The ADF-H domain-containing protein from Pooideae grasses poses a mixed chemical problem. The site is largely helical, with greasy valine, methionine and leucine side chains set among arginine and lysines, so a binder must bury hydrocarbon without stranding positive charge. Here the binder is a nanobody, numbered sequentially along its chain. All structures and binding changes come from a predictive model, and none is measured.

Target sequence: MANASSGAGVHDDCNLRFVELKSKRLHRFITYKLENQKEIVVENIGERTATYEDFVSKLPENDCRFAVYDFDFFTAEDVPKSRIFYIFWSPDTAKVRSKMLYASSNEKFKRMLDGIQVEMQATDPSEISIDEIKDRAR

Starting nanobody: QVKLEESGGGLVQAGGSLRLSCAASGSISSITFTGWFRQAPGKEREFVADISSEDDDTYYADSVKGRFTIYRDNYKNTVYLQMNSLKPEDTAVYYCNAFDSSLLKNYWGQGTQVTVSS

Predicted complex (target, then binder):
Amino acid sequence: MANASSGAGVHDDCNLRFVELKSKRLHRFITYKLENQKEIVVENIGERTATYEDFVSKLPENDCRFAVYDFDFFTAEDVPKSRIFYIFWSPDTAKVRSKMLYASSNEKFKRMLDGIQVEMQATDPSEISIDEIKDRAR
Amino acid sequence: QVKLEESGGGLVQAGGSLRLSCAASGSISSITFTGWFRQAPGKEREFVADISSEDDDTYYADSVKGRFTIYRDNYKNTVYLQMNSLKPEDTAVYYCNAFDSSLLKNYWGQGTQVTVSS
């Protein structure tokens, strides 16, 4: 039987800001956090001028996050392209209960953000290095 | 593969008590937490309580602290939720949950209904 609702609640702003990123290209990235063990909320919004390093700096060393990043690149034929990445940030140093709570909400939250093109899970910055992002974008 | 089977739900008057049980089977050696979530009609599933497989450390949502107690019986691979001083607001389907931290994977039971009448 399909589970109509699983995981934490999702604040309306989460999808609203994602649609701005996807459709209006207003944001470079968005980070999301689980607030009070109940609700996913928008945490940080990166402007289009933000660098990838700016984005990574917003990922806490000792806690989990969800994030989206709108990555611009050029193909080998110099054609401009973009890919919207979804990143489940779950560092090894996060508390295990935090990992559990985020993991329980990951699939539902990811599905609510219509238009994600690349999905990644990462436990340290090397797993989401700019080279790794470039490889996955192709 | 982990399988979870809940039992112990039912209808009870406000102020009453119920004990839920969750029996775990399968590949359970890497399970870090076992616990309970609940989902009321029209609401999202919310955390209730869990217990650590390593040191029996427990954690409770604020809404149930002092009224609910989670504990385990390792001989039966079973976790219990003793629910006392039940309120109509506790009415929900209660789901057993087990978390494997190495896989970052949550397993879910099929749920047991708890209904608290005024």
């Amino acid at each position: 039987m399909a589970n109509a609702s699983s995981g934490a609640g999702v604040h309306d702003d989460c999808n609203l800001r994602f649609v701005e990123l996807k459709s209006k290209r207003l944001h470079r990235f968005i980070t999301y956090k689980l607030e009070n063990q109940k609700e996913i909320v928008v945490e940080n919004i990166g402007e289009r001028t933000a660098t990838y390093e700016d984005f990574v700096s917003k990922l806490p060393e000792n806690d989990c996050r969800f994030a989206v990043y709108d990555f611009d690149f050029f193909t080998a034929e110099d054609v401009p392209k973009s890919r919207i990445f979804y990143i489940f940030w779950s560092p090894d140093t996060a508390k295990v209960r935090s990992k559990m709570l985020y993991a329980s909400s990951n699939e539902k939250f990811k599905r609510m953000l219509d238009g994600i093109q690349v999905e990644m899970q990462a436990t340290d910055p090397s797993e989401i290095s700019i080279d790794e992002i470039k490889d996955r974008a192709r | 593969q982990v399988k979870l089977e809940e039992s112990g739900g039912g209808l009870v008057q406000a102020g009453g008590s119920l004990r839920l049980s969750c029996a775990a089977s399968g590949s359970i050696s890497s399970i870090t937490f076992t616990g309970w979530f609940r989902q009321a009609p029209g609401k999202e599933r919310e955390f209730v309580a869990d217990i650590s497989s390593e040191d029996d450390d427990t954690y409770y949502a604020d809404s149930v602290k002092g009224r609910f107690t989670i504990y385990r019986d390792n001989y039966k691979n079973t976790v219990y939720l003793q629910m006392n001083s039940l309120k109509p607001e506790d009415t929900a389907v209660y789901y057993c949950n087990a978390f494997d931290s190495s896989l970052l994977k949550n397993y879910w039971g099929q749920g047991t209904q708890v209904t608290v009448s005024s």

Mutations are always in the nanobody, and the starting design is the first running best.

## Mutant 1: Asp57Glu/Tyr59Val

In CDR2, Asp57 grazes the target's Arg97, while Tyr59 rests against that arginine and hydrogen-bonds to the target's Gln37. Grafting Asp57Glu/Tyr59Val onto the running best is predicted to loosen its grip. The model cannot place the mutant reliably, so its contacts are unknown. Valine lacks tyrosine's reach and hydroxyl, which may matter.

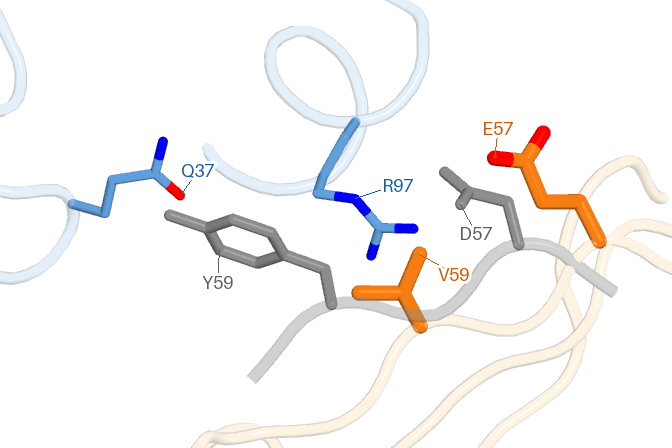
Asp57Glu/Tyr59Val near the target's Gln37 and Arg97, with old side chains gray, new ones orange and target residues blue. The close-ups each come from a single predicted structure, whose polar contacts are dashed; the text goes by what most predictions agree on, which may be fewer bonds.

## Mutant 2: Phe99Met/Leu104Thr

In CDR3, Phe99 lies against the target's Val96, Lys99 and Met100, and Leu104 meets the target's Lys99 and Gln121. In our computational screen, Phe99Met/Leu104Thr is predicted to weaken binding. No trustworthy pose emerges. Both mutations plausibly reduce nonpolar contact.

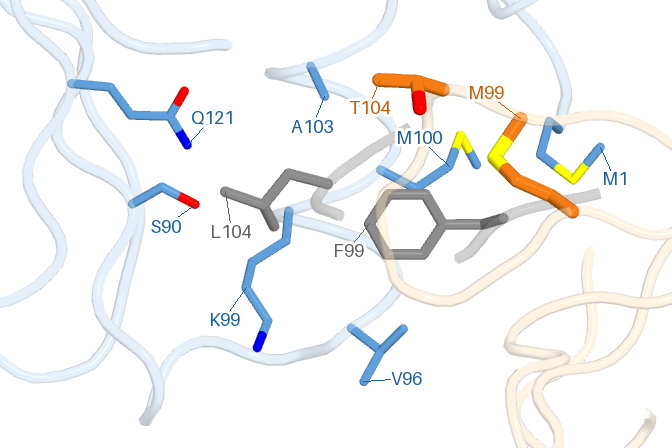
Phe99Met/Leu104Thr with the target's Val96, Lys99, Met100 and Gln121.

## Mutant 3: Tyr59Gln/Leu104Phe

Tyr59 spans the target's Gln37 and Arg97, and Leu104 touches its Lys99 and Gln121. Predicted binding, given Tyr59Gln/Leu104Phe, drops. The placement is uncertain. Glutamine can hydrogen-bond but offers arginine no flat ring, and phenylalanine may be too bulky at 104.

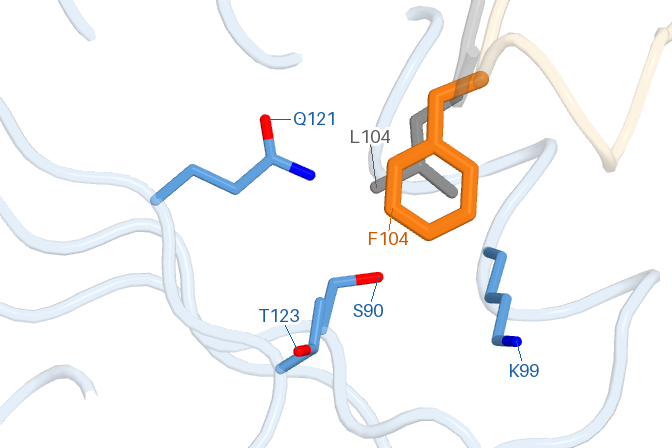
Leu104Phe with the target's Ser90, Lys99 and Gln121.

## Mutant 4: Phe33Arg/Phe99Asp

Phe33 in CDR1 covers the target's Val96 and Arg97, and Phe99 covers the adjoining patch around its Met100. The Phe33Arg/Phe99Asp variant looks like a worse binder than the running best in the model. It finds no dependable pose, probably because charges now face a greasy surface.

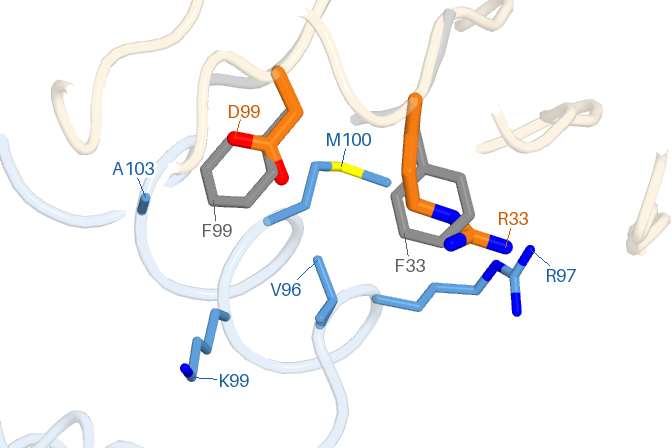
Phe33Arg/Phe99Asp overlaid on the earlier pose, with the target's Val96, Arg97 and Met100.

## Mutant 5: Tyr59Phe/Asn106Gly

Tyr59 hydrogen-bonds to the target's Gln37. Asn106 in CDR3 bonds to the backbone of the target's Met100 and touches its Ser104. As a variant of the running best, Tyr59Phe/Asn106Gly is a weaker predicted binder. Its docking is unresolved. Each mutation removes a hydrogen-bonding group, and either loss could be responsible.

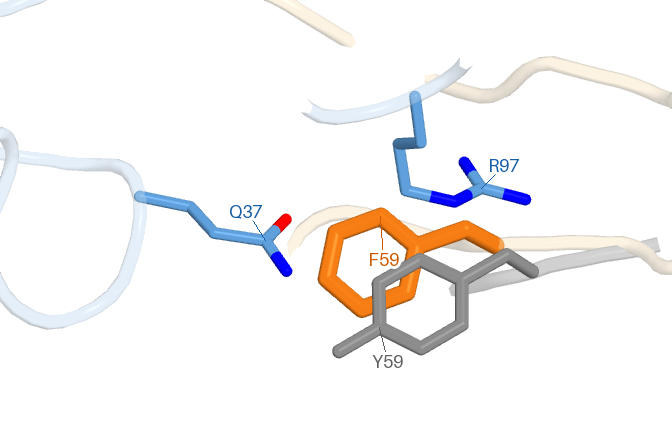
Tyr59Phe with the target's Gln37 and Arg97.

## Mutant 6: Asp50Trp/Leu104Ser

Asp50 in CDR2 forms a salt bridge with the target's Arg97, and Leu104 leans on its Lys99 and Gln121. Grafting on Asp50Trp/Leu104Ser loosens the modelled grip. No convincing complex results. Tryptophan cannot balance the arginine's charge, and serine gives up leucine's hydrocarbon, so both may contribute.

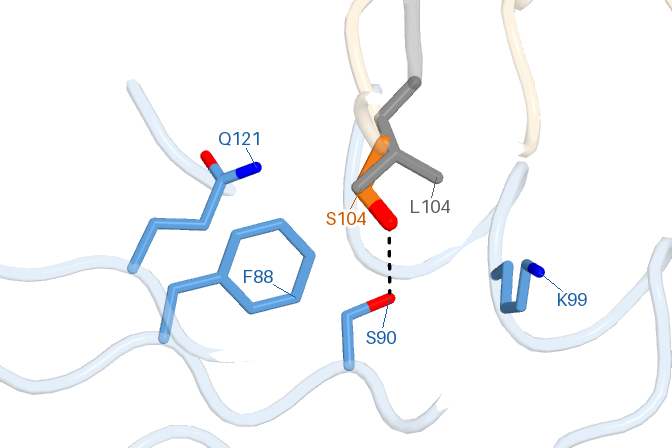
Leu104Ser with the target's Phe88, Ser90, Lys99 and Gln121.

## Mutant 7: Thr32Val/Leu104Phe

Thr32 in CDR1 touches the target's Val96, while Leu104 meets its Lys99 and Gln121. Our screen predicts that Thr32Val/Leu104Phe weakens binding. The pose is unreliable. Valine nearly matches threonine in shape, so suspicion falls on the ring at 104, shared with mutant 3 but never tested alone.

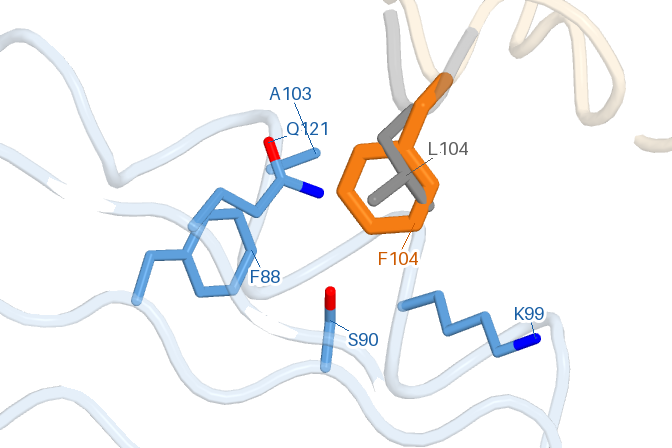
Leu104Phe with the target's Phe88, Lys99 and Gln121.

## Mutant 8: Asp57Tyr/Phe99Leu

Asp57 sits at the fringe of the target's Arg97, and Phe99 presses on its Val96, Lys99 and Met100. Computed binding, given Asp57Tyr/Phe99Leu, drops. The model settles on no firm arrangement. Leucine may cover too little of the helix, and tyrosine removes a negative charge near the arginine.

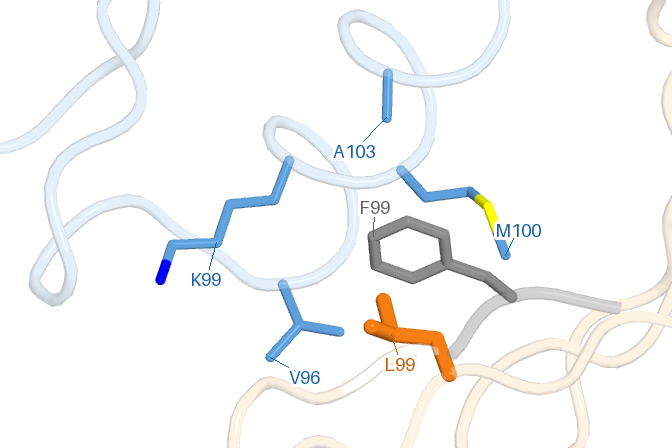
Phe99Leu with the target's Val96, Lys99 and Met100.

## Mutant 9: Thr32Val/Phe99Gln

Thr32 and Phe99 both contact the target's Val96, with Phe99 extending to its Lys99 and Met100. The Thr32Val/Phe99Gln variant is expected to be a worse binder than the running best. Its contacts cannot be read with confidence. A polar amide seems a poor substitute for a ring on this nonpolar patch.

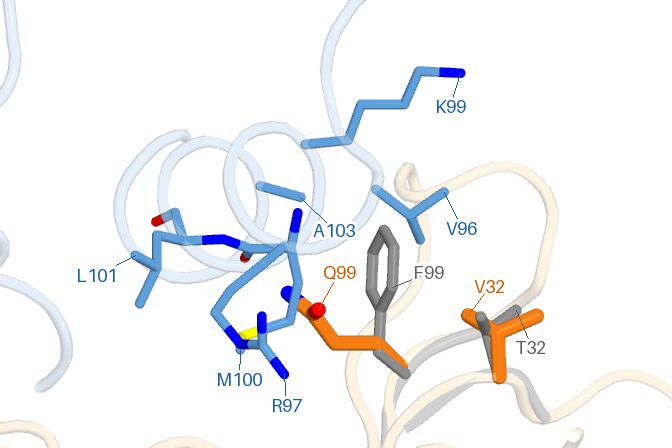
Thr32Val/Phe99Gln overlaid on the earlier pose, with the target's Val96, Lys99 and Met100.

## Mutant 10: Asp50Lys/Phe99Ala

Asp50 pairs with the target's Arg97, and Phe99 shields its Val96 and Met100. As a variant of the running best, Asp50Lys/Phe99Ala is a weaker binder in the model. No credible pose is found. Lysine would repel the arginine, and alanine would leave the patch uncovered.

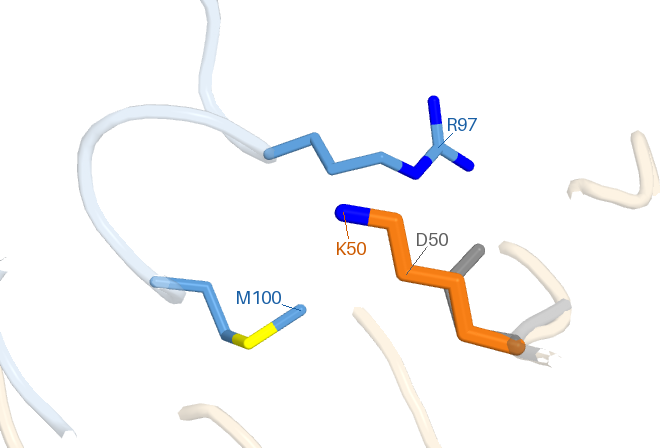
Asp50Lys overlaid on the earlier pose, with the target's Arg97 and Met100.

## Mutant 11: Phe33Arg/Phe99Leu

Phe33 and Phe99 flank the target's Val96, with Phe33 also touching its Arg97. Grafting on Phe33Arg/Phe99Leu is predicted to loosen the grip. The binder's position is left in doubt. As in mutant 4, a positive charge beside the target's arginine may compound the loss of the ring at 99.

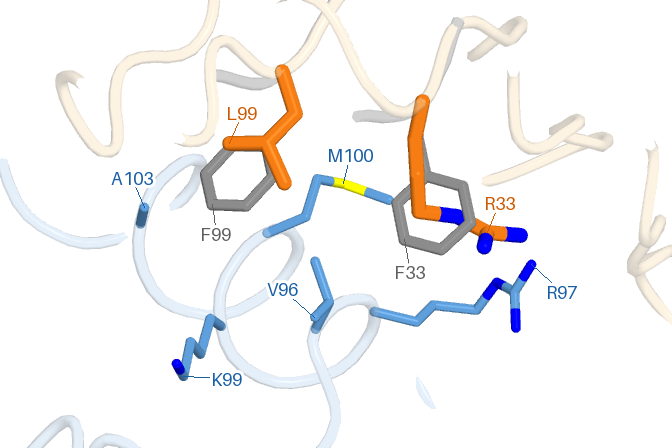
Phe33Arg/Phe99Leu overlaid on the earlier pose, with the target's Val96, Arg97 and Met100.

## Mutant 12: Phe33Leu/Leu103Arg

Phe33 lies on the target's Val96 and Arg97, whereas Leu103 in CDR3 has no lasting target contact. In our screen, Phe33Leu/Leu103Arg is predicted to strengthen binding greatly, and it becomes the running best. Leu33 keeps the old contacts and adds the target's Met100, suggesting that a flexible, branched side chain fits better here. Arg103 also makes no lasting contact, though an indirect contribution cannot be excluded.

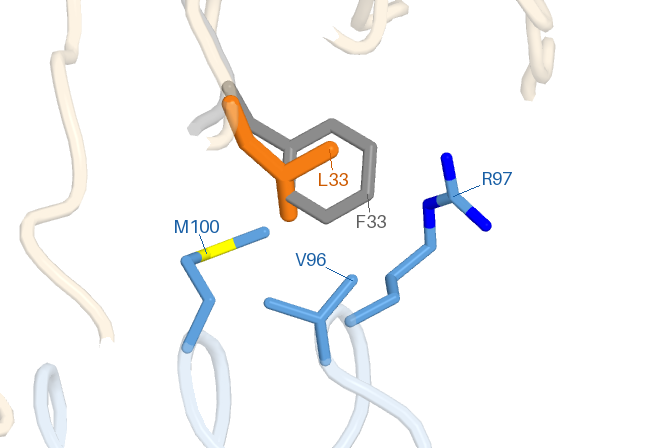
Phe33Leu with the target's Val96, Arg97 and Met100.

## Mutant 13: Phe99Asp/Leu104Ser

In the new running best, Phe99 also reaches the target's Ala103, and Leu104 adds its Ser90 to Lys99 and Gln121. Predicted binding, given Phe99Asp/Leu104Ser, drops sharply. No stable placement emerges. Small polar groups probably strip CDR3 of much of its nonpolar contact.

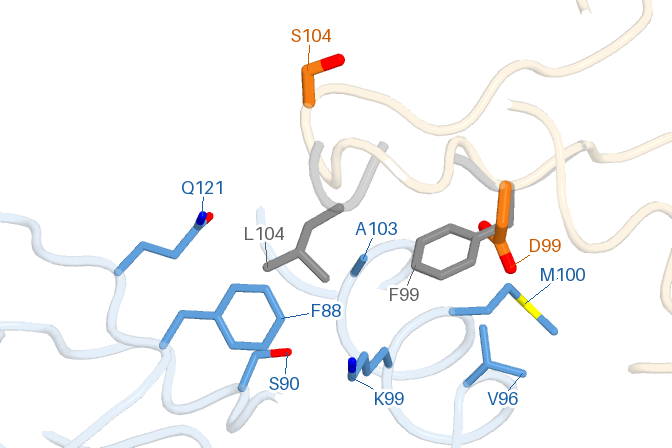
Phe99Asp/Leu104Ser overlaid on the earlier pose, with the target's Ser90, Val96, Lys99 and Met100.

## Mutant 14: Phe99Leu/Leu104Val

Phe99 covers the target helix from Val96 to Ala103, and Leu104 touches the target's Ser90, Lys99 and Gln121. The Phe99Leu/Leu104Val variant looks like a far worse binder than the running best in the model. Its pose is indeterminate. Both side chains stay hydrophobic but shrink, which suggests that size or shape matters too.

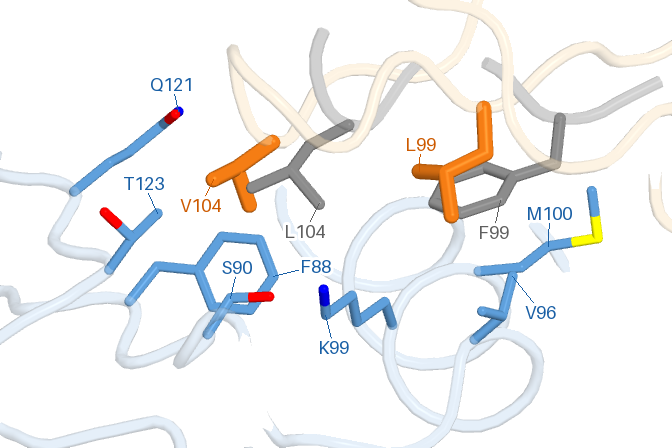
Phe99Leu/Leu104Val with the target's Phe88, Ser90, Val96 and Met100.

## Mutant 15: Thr32Glu/Leu104Ile

Thr32 now only brushes the target's Val96, and Leu104 meets its Ser90, Lys99 and Gln121. As a variant of the running best, Thr32Glu/Leu104Ile is a stronger predicted binder, and both mutations are carried forward. Glu32 rests against Val96, presumably through its methylenes. Ile104 keeps Ser90 and trades Lys99 and Gln121 for the target's Phe88. Leucine's volume, branched differently, may suit that aromatic neighbour, but neither mutation is isolated.

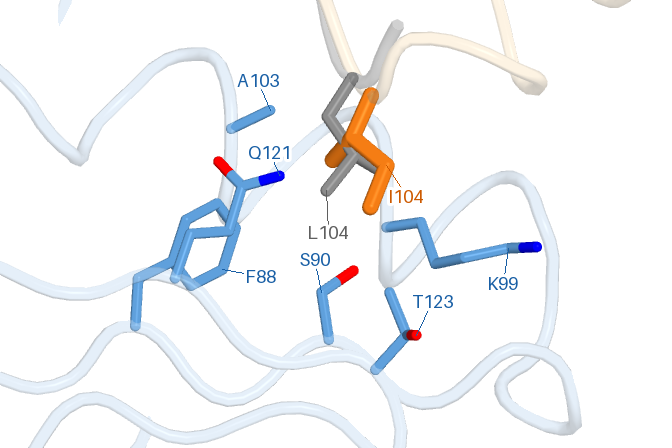
Leu104Ile with the target's Phe88, Ser90, Lys99 and Gln121.

## Mutant 16: Leu33Val/Asp57Ser

Leu33 contacts the target's Val96, Arg97 and Met100. Asp57 now holds Arg97 through a salt bridge and a backbone hydrogen bond. Grafting on Leu33Val/Asp57Ser greatly loosens the predicted grip. Val33 retains only Val96, and Ser57 has no persistent contact. Elsewhere, the binder's Phe47 loses its packing against Met100, and Asp50 its packing against Arg97. Shorter side chains and the missing charge seem to unsettle the surrounding interface.

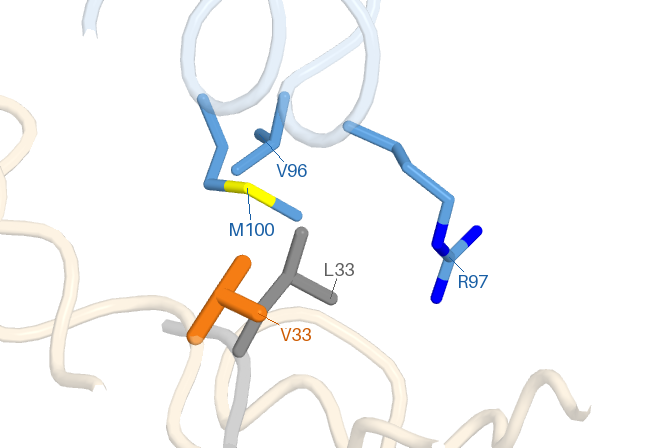
Leu33Val with the target's Val96, Arg97 and Met100.

## Mutant 17: Tyr59Val/Phe99Thr

Tyr59 still engages the target's Gln37 and Arg97, and Phe99 its Val96, Lys99 and Met100. Our screen predicts that Tyr59Val/Phe99Thr weakens binding greatly. The model offers no reliable complex. Short, branched side chains probably cannot span the surfaces that the rings covered.

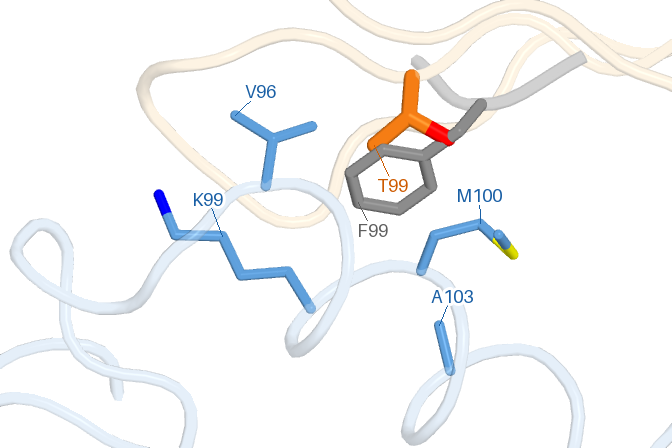
Phe99Thr with the target's Val96, Lys99 and Met100.

## The overall best

The best design is mutant 15, which carries Thr32Glu/Phe33Leu/Leu103Arg/Leu104Ile. It is predicted to bind far better than the start, with moderate confidence in the modelled interface.

Final nanobody: QVKLEESGGGLVQAGGSLRLSCAASGSISSIELTGWFRQAPGKEREFVADISSEDDDTYYADSVKGRFTIYRDNYKNTVYLQMNSLKPEDTAVYYCNAFDSSRIKNYWGQGTQVTVSS

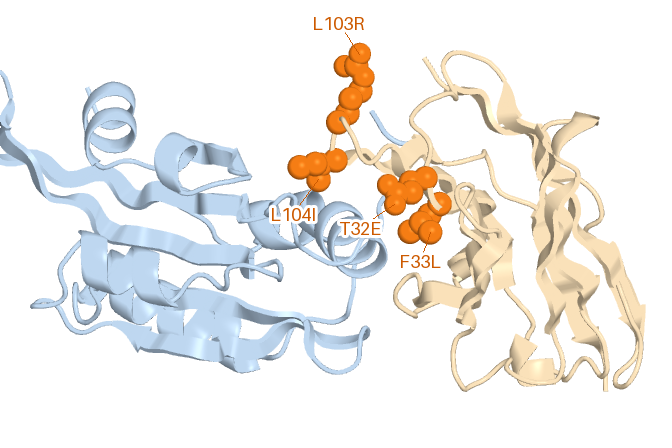
The final complex, with the target pale blue, the binder pale orange and the side chains that differ from the start as orange spheres.

## What this target wants

The predictions favor nonpolar cover for the target's Val96 and Met100, supplied by leucine at binder position 33 and phenylalanine at 99. The framework's Phe37 and Phe47 add to the cover on Met100. Every mutant replacing Phe99 fares worse, although each carries a second mutation. Isoleucine at 104, against the target's Phe88, and glutamate at 32 are favored as a pair.

Around this core, the predictions favor acidic partners for the target's Arg97, namely Asp50 and Asp57, along with Tyr59 for its Gln37 and Asn106 for its Met100 backbone. The framework's Glu44, never varied, forms a salt bridge with the target's Lys108.

The changes to avoid, as far as paired mutations can show, are positive charge at 33 or 50 near the target's Arg97, valine at 33, loss of the ring at 99 or the tyrosine at 59, and smaller or aromatic side chains at 104.